# Reading a nanobody interface on PurS

PurS is a small subunit of bacterial phosphoribosylformylglycinamidine synthase, an enzyme of purine biosynthesis.

Target sequence: MQFACEIIISPRSDILDPEGDAIGRSLARLNFSGASEVRVGKYMTLQVEADSAEQARERVGEMCKALLVNPITEDYEVSVNQL

The site centers on an acidic strand, Glu74 to Ser79, along with a neighboring strand, nearby loops and a helix bearing Arg57, Gly61 and Lys65. The binder is a 126-residue nanobody, and each variant modifies the best design so far.

Starting design: QVQLVESGGGLVQAGDSLRLSCAASGRTSIIRGMAWFRQAPGKEREFVAAISWHGRFPYYADSVRGRFTISKDNAKNTVNLRMNSLKSEDTAIYYCAAALRGLGDEYYKEELYNYWGQGTQVTVSS

The predicted pose of the binder on its target:
Amino acid sequence: MQFACEIIISPRSDILDPEGDAIGRSLARLNFSGASEVRVGKYMTLQVEADSAEQARERVGEMCKALLVNPITEDYEVSVNQL
Amino acid sequence: QVQLVESGGGLVQAGDSLRLSCAASGRTSIIRGMAWFRQAPGKEREFVAAISWHGRFPYYADSVRGRFTISKDNAKNTVNLRMNSLKSEDTAIYYCAAALRGLGDEYYKEELYNYWGQGTQVTVSS
């Protein structure tokens, strides 16, 4: 079976986000006052062949731990849906 | 420190609905996800449902999927569990738990959760 997978990757709340910080400073220079705590993450999609949604989620979790997510600086969430 | 307080437990009849709430207080900005676990008499505590602090992806144990709904109220720092079509096997003490890391793919594991409430009793009679 084929599964459509979504992955949301975000900086850990206790870790600096240099890209978000840089964007925040740029917004201020462009006179967009009142913005703060800019955080930048990643949204990924992929398709996985698996025997069940549970197996698909487990396989994507392994991909996250092995490659897609930096466990020191990032958190992630996974959603799977059968195609 | 994070403190979690459950409410909404009680005695109901099979087939009824019940809504549990868990209010988080203290340093709630460090919370990345919340969950409900339950423990029936003489059994190990088991996962029921979880939701990320963003509120985007809910997770359910197979035994409650389709009957229970977890939701989050960001303005009040509360997580709710709506329990429909209750059965006698849903009788348990329900515990709220909070994680300091994203739920990932291991949302069902007790070890992920750093803070726990004292529990609220749900009793379903026939």

Numbering runs sequentially along each chain, without an antibody scheme. Every structure and binding outcome here comes from computation, not measurement.

## 1. D105I

Q: The binder's CDR3 residue Asp105 touches the target's Gly61, forms a salt bridge with Lys65 and hydrogen-bonds to Tyr76. Does D105I disrupt association?

A: No, predicted association is promoted, and the substitution stays. Ile105 rests against the target's Arg57, Gly61 and Val78, so nonpolar contact may make up for the lost polar bonds.

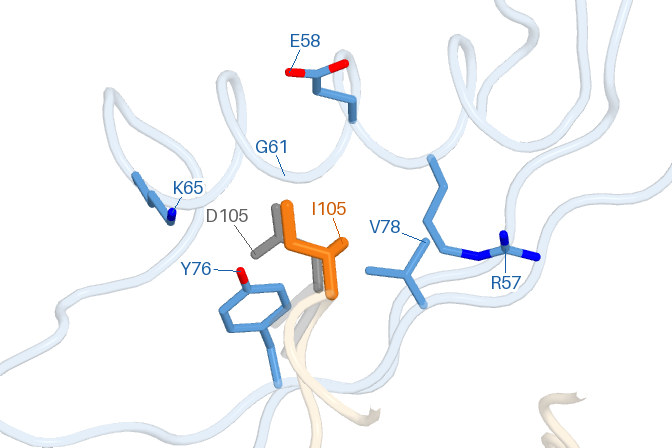
D105I near the target's Gly61, Lys65 and Val78, with the old side chain gray, the new one orange and target residues blue. The close-ups each come from a single predicted structure, whose polar contacts are dashed; the description keeps to bonds found in a majority of the models.

## 2. F57W, G102F, L103F

Q: The binder's Phe57, in CDR2, covers the target's Glu6, Ile8 and Glu77 through Ser79. In CDR3, Gly102's backbone bonds to target Asp75, and Leu103 grazes Tyr76. Is the F57W/G102F/L103F variant a stronger binder?

A: Yes, it is predicted to be stronger, and all three carry forward. Trp57 keeps the same partners. Phe102 adds backbone pairing with the target's Tyr76 and contact with Glu77, while Phe103 meets Pro71 and Tyr76. Broader aromatic coverage may help, though the credit cannot yet be divided.

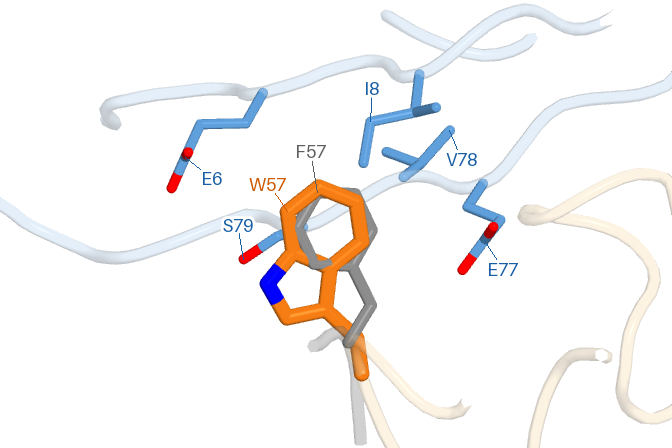
F57W beside the target's Glu6, Ile8 and Glu77 through Ser79.

## 3. R32I, W53R, R56F

Q: The binder's Arg32, in CDR1, bonds to the target's Pro11 backbone and pairs with Asp75. In CDR2, Trp53 lies on target Asp75 and Glu77, and Arg56 on Ile8. Is R32I/W53R/R56F binding stronger or weaker?

A: Weaker, by prediction. Phe56 reaches the target's Ile8 and Glu77, but Ile32 only brushes the surface and Arg53 finds no lasting partner. The lost salt bridge and aromatic contact are both plausible causes.

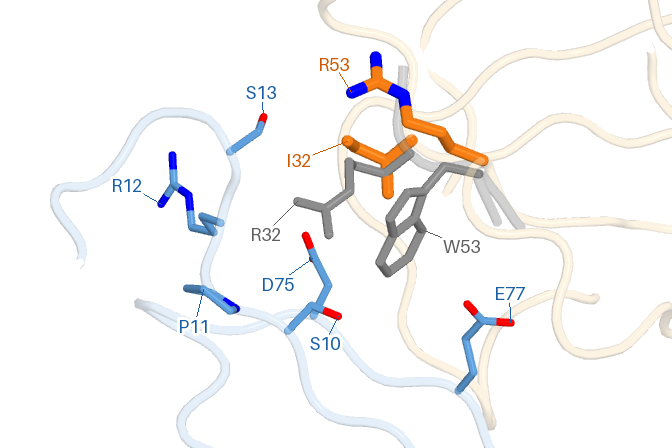
R32I and W53R near the target's Pro11, Ser13, Asp75 and Glu77.

## 4. G104L

Q: The binder's Gly104 pairs backbone to backbone with the target's Tyr76. True or false: G104L weakens binding.

A: True, predicted binding is much weaker, and no reliable bound structure emerges. Such a close backbone approach probably leaves little room for a side chain.

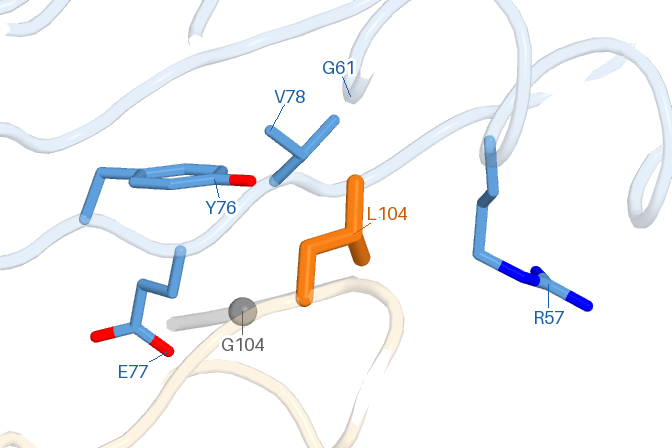
G104L by the target's Arg57, Tyr76 and Val78.

## 5. W57F, F103L, I105G

Q: The binder's Trp57 spans the target's two strands, Phe103 touches target Pro71 and Tyr76, and Ile105 meets Arg57, Gly61 and Val78. Does W57F/F103L/I105G disrupt association?

A: Yes, modelled association is badly disrupted. Phe57 keeps its partners, but Leu103 loses the target's Pro71, and Gly105 offers only a backbone bond to Tyr76. Shrinking three side chains together probably sacrifices too much contact.

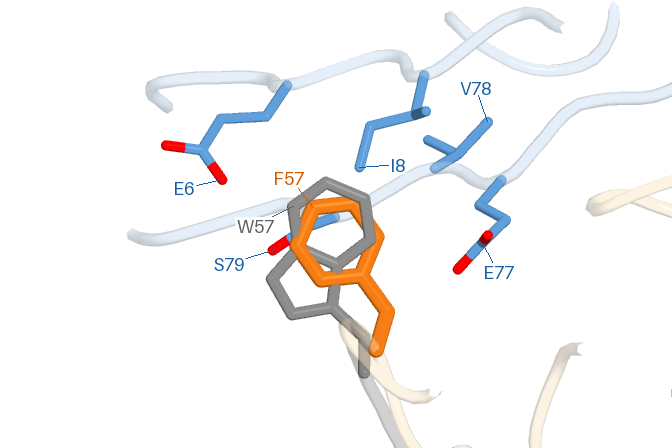
W57F against the target's Glu6, Ile8 and Val78.

## 6. R101S

Q: The binder's Arg101, in CDR3, forms a salt bridge with the target's Asp75 and bonds to the backbones of Pro71 and Glu74, close to positively charged Arg12. Is the R101S variant a stronger binder?

A: No, it is predicted to be far weaker, with no trustworthy placement. Serine is short and uncharged, and losing that network likely outweighs any relief from repulsion.

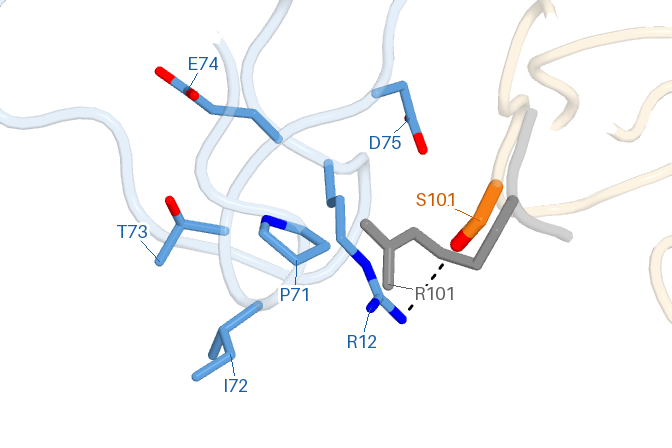
R101S near the target's Arg12, Pro71, Glu74 and Asp75.

## 7. I30Q

Q: The binder's Ile30, in CDR1, just brushes the target's Ser13. Is I30Q binding stronger or weaker?

A: Neither; the predictions are about equal, and Ile30 stays. Glutamine makes the same glancing contact, suggesting that this side chain matters little.

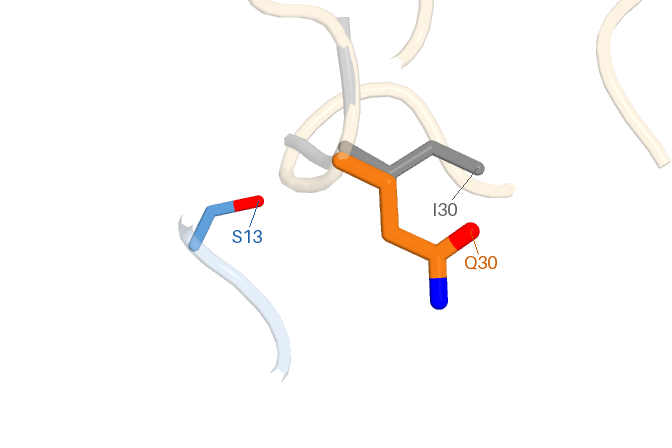
I30Q next to the target's Ser13.

## 8. F102L

Q: The binder's Phe102 bonds through its backbone to the target's Asp75 and Tyr76 and leans on Glu77. True or false: F102L weakens binding.

A: True, computed binding falls sharply. Leu102 touches all three residues but without the hydrogen bonds. The binder's Arg101 also loses its bonds to the target backbone, and Phe103 leaves target Tyr76, though Trp57 gains Ile7. The ring may help seat the whole loop.

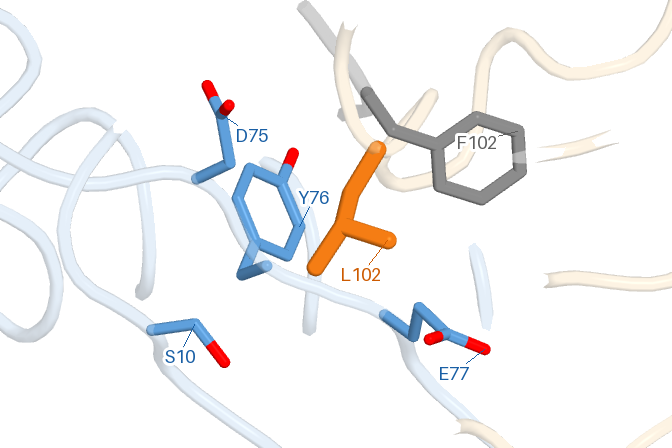
F102L along the target's Asp75, Tyr76 and Glu77.

## 9. F102G

Q: The binder's Phe102 engages the target's Asp75 through Glu77. Does F102G disrupt association?

A: Yes, predicted association is disrupted. Gly102 retains only the bond to target Asp75, and the binder's Phe103 again leaves Tyr76. Glycine costs less than leucine, so shape seems to matter more than bulk.

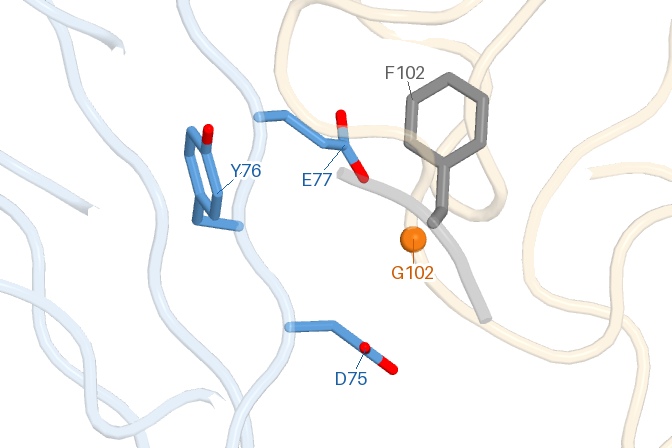
F102G beside the target's Asp75, Tyr76 and Glu77.

## 10. S52G

Q: The binder's Ser52, in CDR2, touches and hydrogen-bonds to the target's Glu77. Is the S52G variant a stronger binder?

A: Yes, it is predicted to be stronger and becomes the best design so far. Gly52 hardly meets Glu77, but the binder's Trp53 gains target Tyr76, and Arg32 reaches Arg12 while nearing like-charged Arg39. Removing the side chain may let neighbors settle closer.

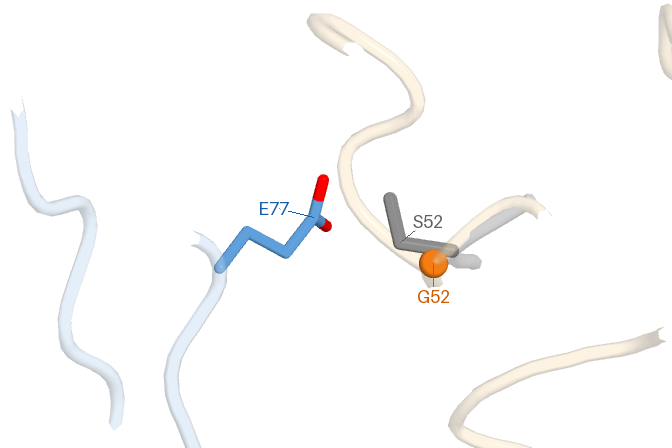
S52G next to the target's Glu77.

## 11. G52H, W53I, H54V

Q: The binder's Gly52 skims the target's Glu77. Trp53 covers target Ser10 and Asp75 through Glu77, His54 touches Ile8, and both backbones bond to Glu77. Is G52H/W53I/H54V binding stronger or weaker?

A: Much weaker in the prediction, which yields no dependable complex. Crowding at 52 or losing the rings at 53 and 54 could be responsible.

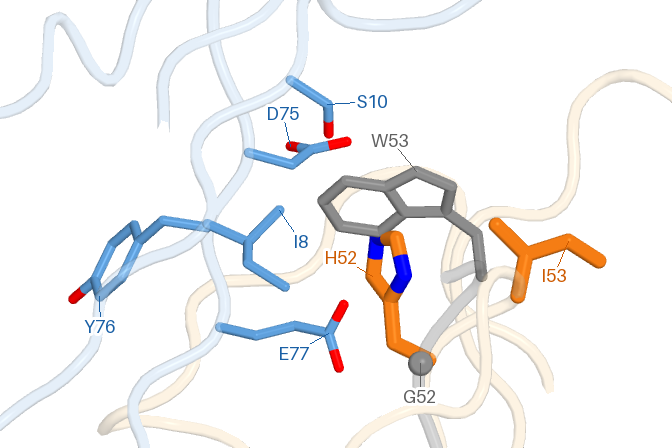
W53I and G52H near the target's Ser10, Asp75 and Glu77.

## 12. S29G, G52N, F102E

Q: The binder's Ser29 and Gly52 graze the target's Ser13 and Glu77, respectively, while Phe102 lines the acidic strand. True or false: S29G/G52N/F102E weakens binding.

A: True, expected binding is far weaker, and the binder's placement is uncertain. Glu102 would bring negative charge near the target's Asp75 and Glu77, though the other substitutions may contribute.

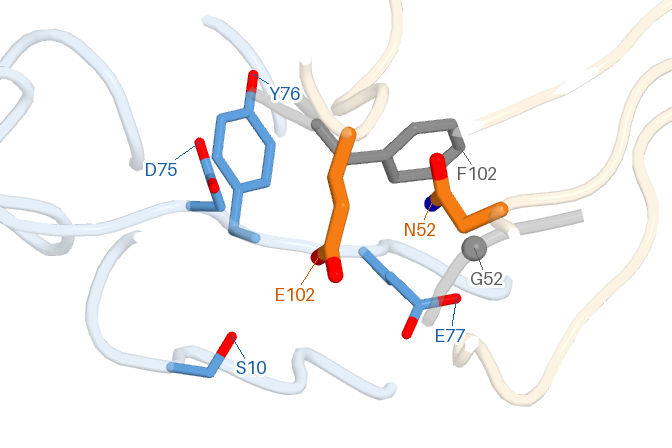
F102E and G52N by the target's Asp75, Tyr76 and Glu77.

## 13. G52V

Q: The binder's Gly52 makes only slight contact with the target's Glu77. Does G52V disrupt association?

A: Yes, severely, according to the prediction. Val52 presses on Glu77, and the binder's Arg56 gains a backbone bond there. Binder Arg32 shifts from the target's Arg12 and Ser13 toward Ser10 and Asp75. With glycine also beating serine, the position appears short of space.

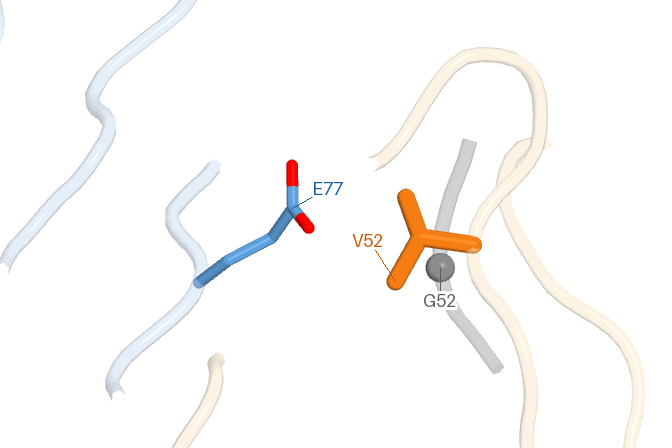
G52V against the target's Glu77.

## 14. G52R, G104M, E106D

Q: The binder's Gly52 and Glu106 lightly touch the target's Glu77 and Lys65, respectively, and Gly104 pairs with target Tyr76. Is the G52R/G104M/E106D variant a stronger binder?

A: No, it is predicted to be far weaker, with no convincing docked structure. Long side chains replace two apparently cramped glycines, so little can be said about Asp106.

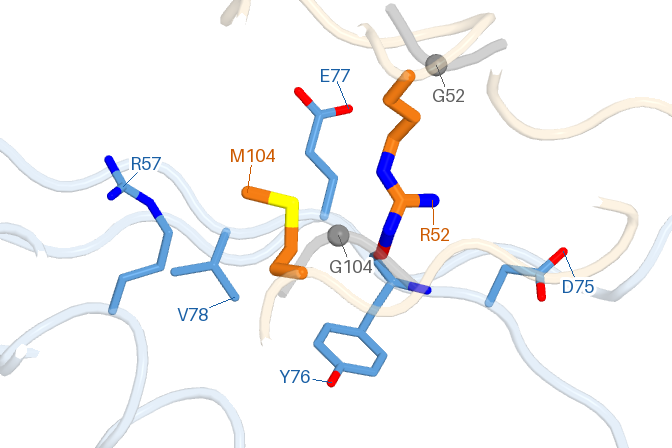
G104M and G52R around the target's Asp75 through Val78.

## 15. G52D, F103V, G104R

Q: The binder's Gly52 borders the target's Glu77, Phe103 meets target Pro71 and Tyr76, and Gly104 bonds to Tyr76. Is G52D/F103V/G104R binding stronger or weaker?

A: Far weaker, as modelled, and the bound arrangement is unresolved. Repulsion at 52, lost surface at 103 and crowding at 104 are all possible causes.

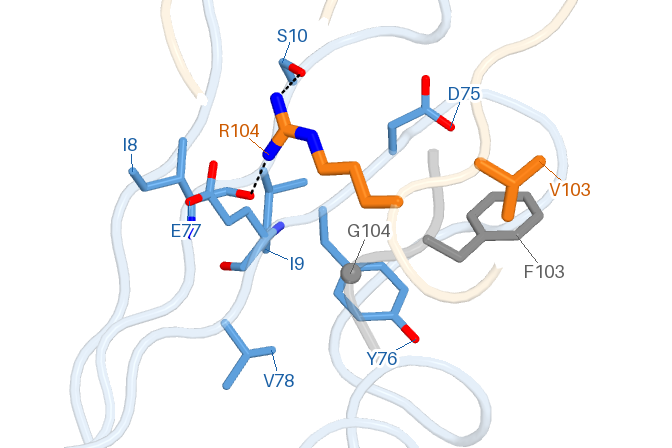
G104R and F103V near the target's Asp75, Tyr76 and Glu77.

## 16. F103L

Q: The binder's Phe103 rests on the target's Pro71 and Tyr76. True or false: F103L weakens binding.

A: True, predicted binding weakens. Leu103 keeps only Tyr76, while the binder's Gly55 and Arg56 lose contacts with target Glu77 and Ile8. The larger ring may steady the interface beyond its own neighbors.

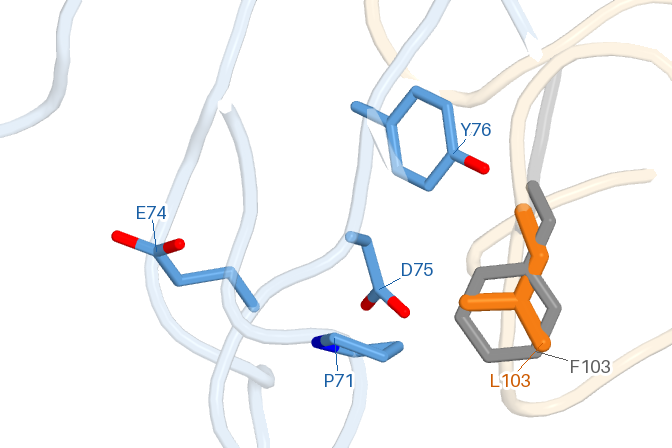
F103L beside the target's Pro71 and Tyr76.

## 17. R56L, Y59F, G104L

Q: The binder's Arg56 pairs with the target's Glu6 and touches Ile8. Tyr59, also in CDR2, bonds to the target's Val78 backbone, and Gly104 to Tyr76. Does R56L/Y59F/G104L disrupt association?

A: Yes, predicted association is heavily disrupted, with no credible binding mode. G104L did this alone, so the cost of removing the charge at 56 and hydroxyl at 59 is unknown.

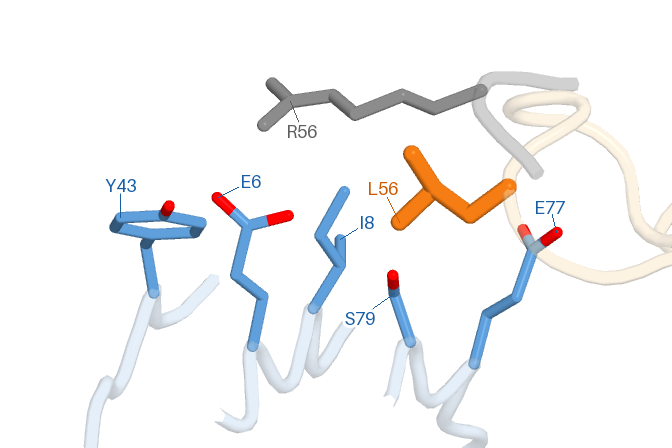
R56L near the target's Glu6, Ile8 and Glu77.

## 18. I105D

Q: The binder's Ile105 contacts the target's Arg57, Gly61, Tyr76 and Val78. Is the I105D variant a stronger binder?

A: Yes, it is predicted to be stronger, and it is kept. Asp105 regains its bonds to target Lys65 and Tyr76. The binder's Tyr59, Gly104 and Tyr107 pick up target Arg57, although two backbone bonds to Glu77 and Phe103's contact with Pro71 disappear. This reverses variant 1, suggesting that the preference at 105 depends on the substitutions made in between.

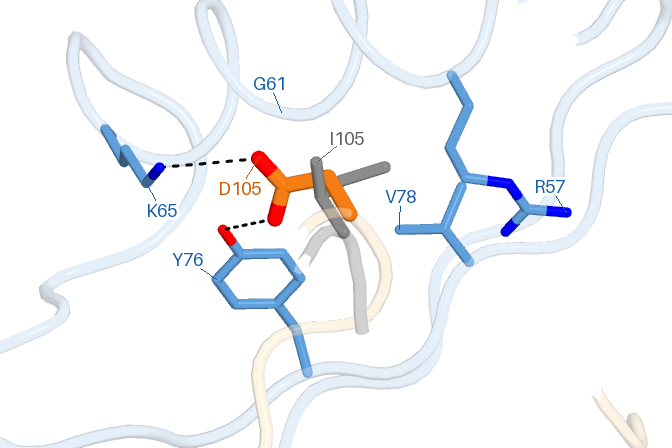
I105D near the target's Arg57, Lys65 and Tyr76.

## What PurS wants from a binder

Variant 18 is the best overall, carrying S52G, F57W, G102F and L103F. Its interface is modelled with confidence, and its predicted binding is far stronger than the starting design's.

Final design: QVQLVESGGGLVQAGDSLRLSCAASGRTSIIRGMAWFRQAPGKEREFVAAIGWHGRWPYYADSVRGRFTISKDNAKNTVNLRMNSLKSEDTAIYYCAAALRFFGDEYYKEELYNYWGQGTQVTVSS

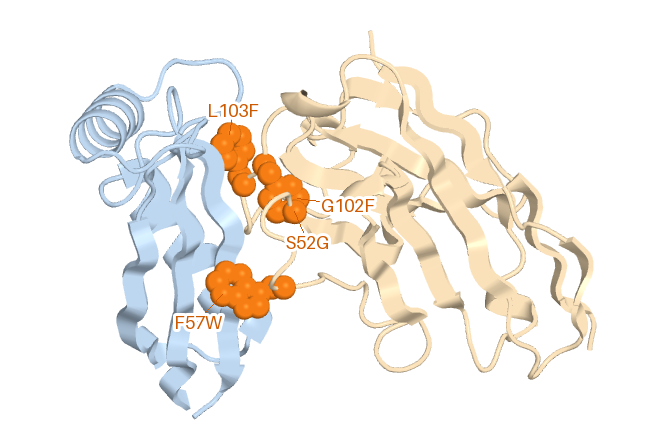
The final complex, with the target pale blue, the binder pale orange and side chains that differ from the start as orange spheres.

The predictions favor a CDR3 that hugs the target's acidic strand: arginine at 101 for Asp75 and the nearby backbone, phenylalanines at 102 and 103, and glycine at 104 against Tyr76. In this setting, aspartate at 105 suits the target's Lys65, though isoleucine does better in the starting design.

In CDR2, they favor glycine at 52. The binder's Trp53 and Trp57 cover the strands, and Arg32 supplies another partner for target Asp75, but these three are tested only in combination. Binder position 30 accepts glutamine about as well as isoleucine.

The predictions argue against adding side chains at 52 or 104, shortening Arg101 to serine, or trading either CDR3 phenylalanine for a smaller residue.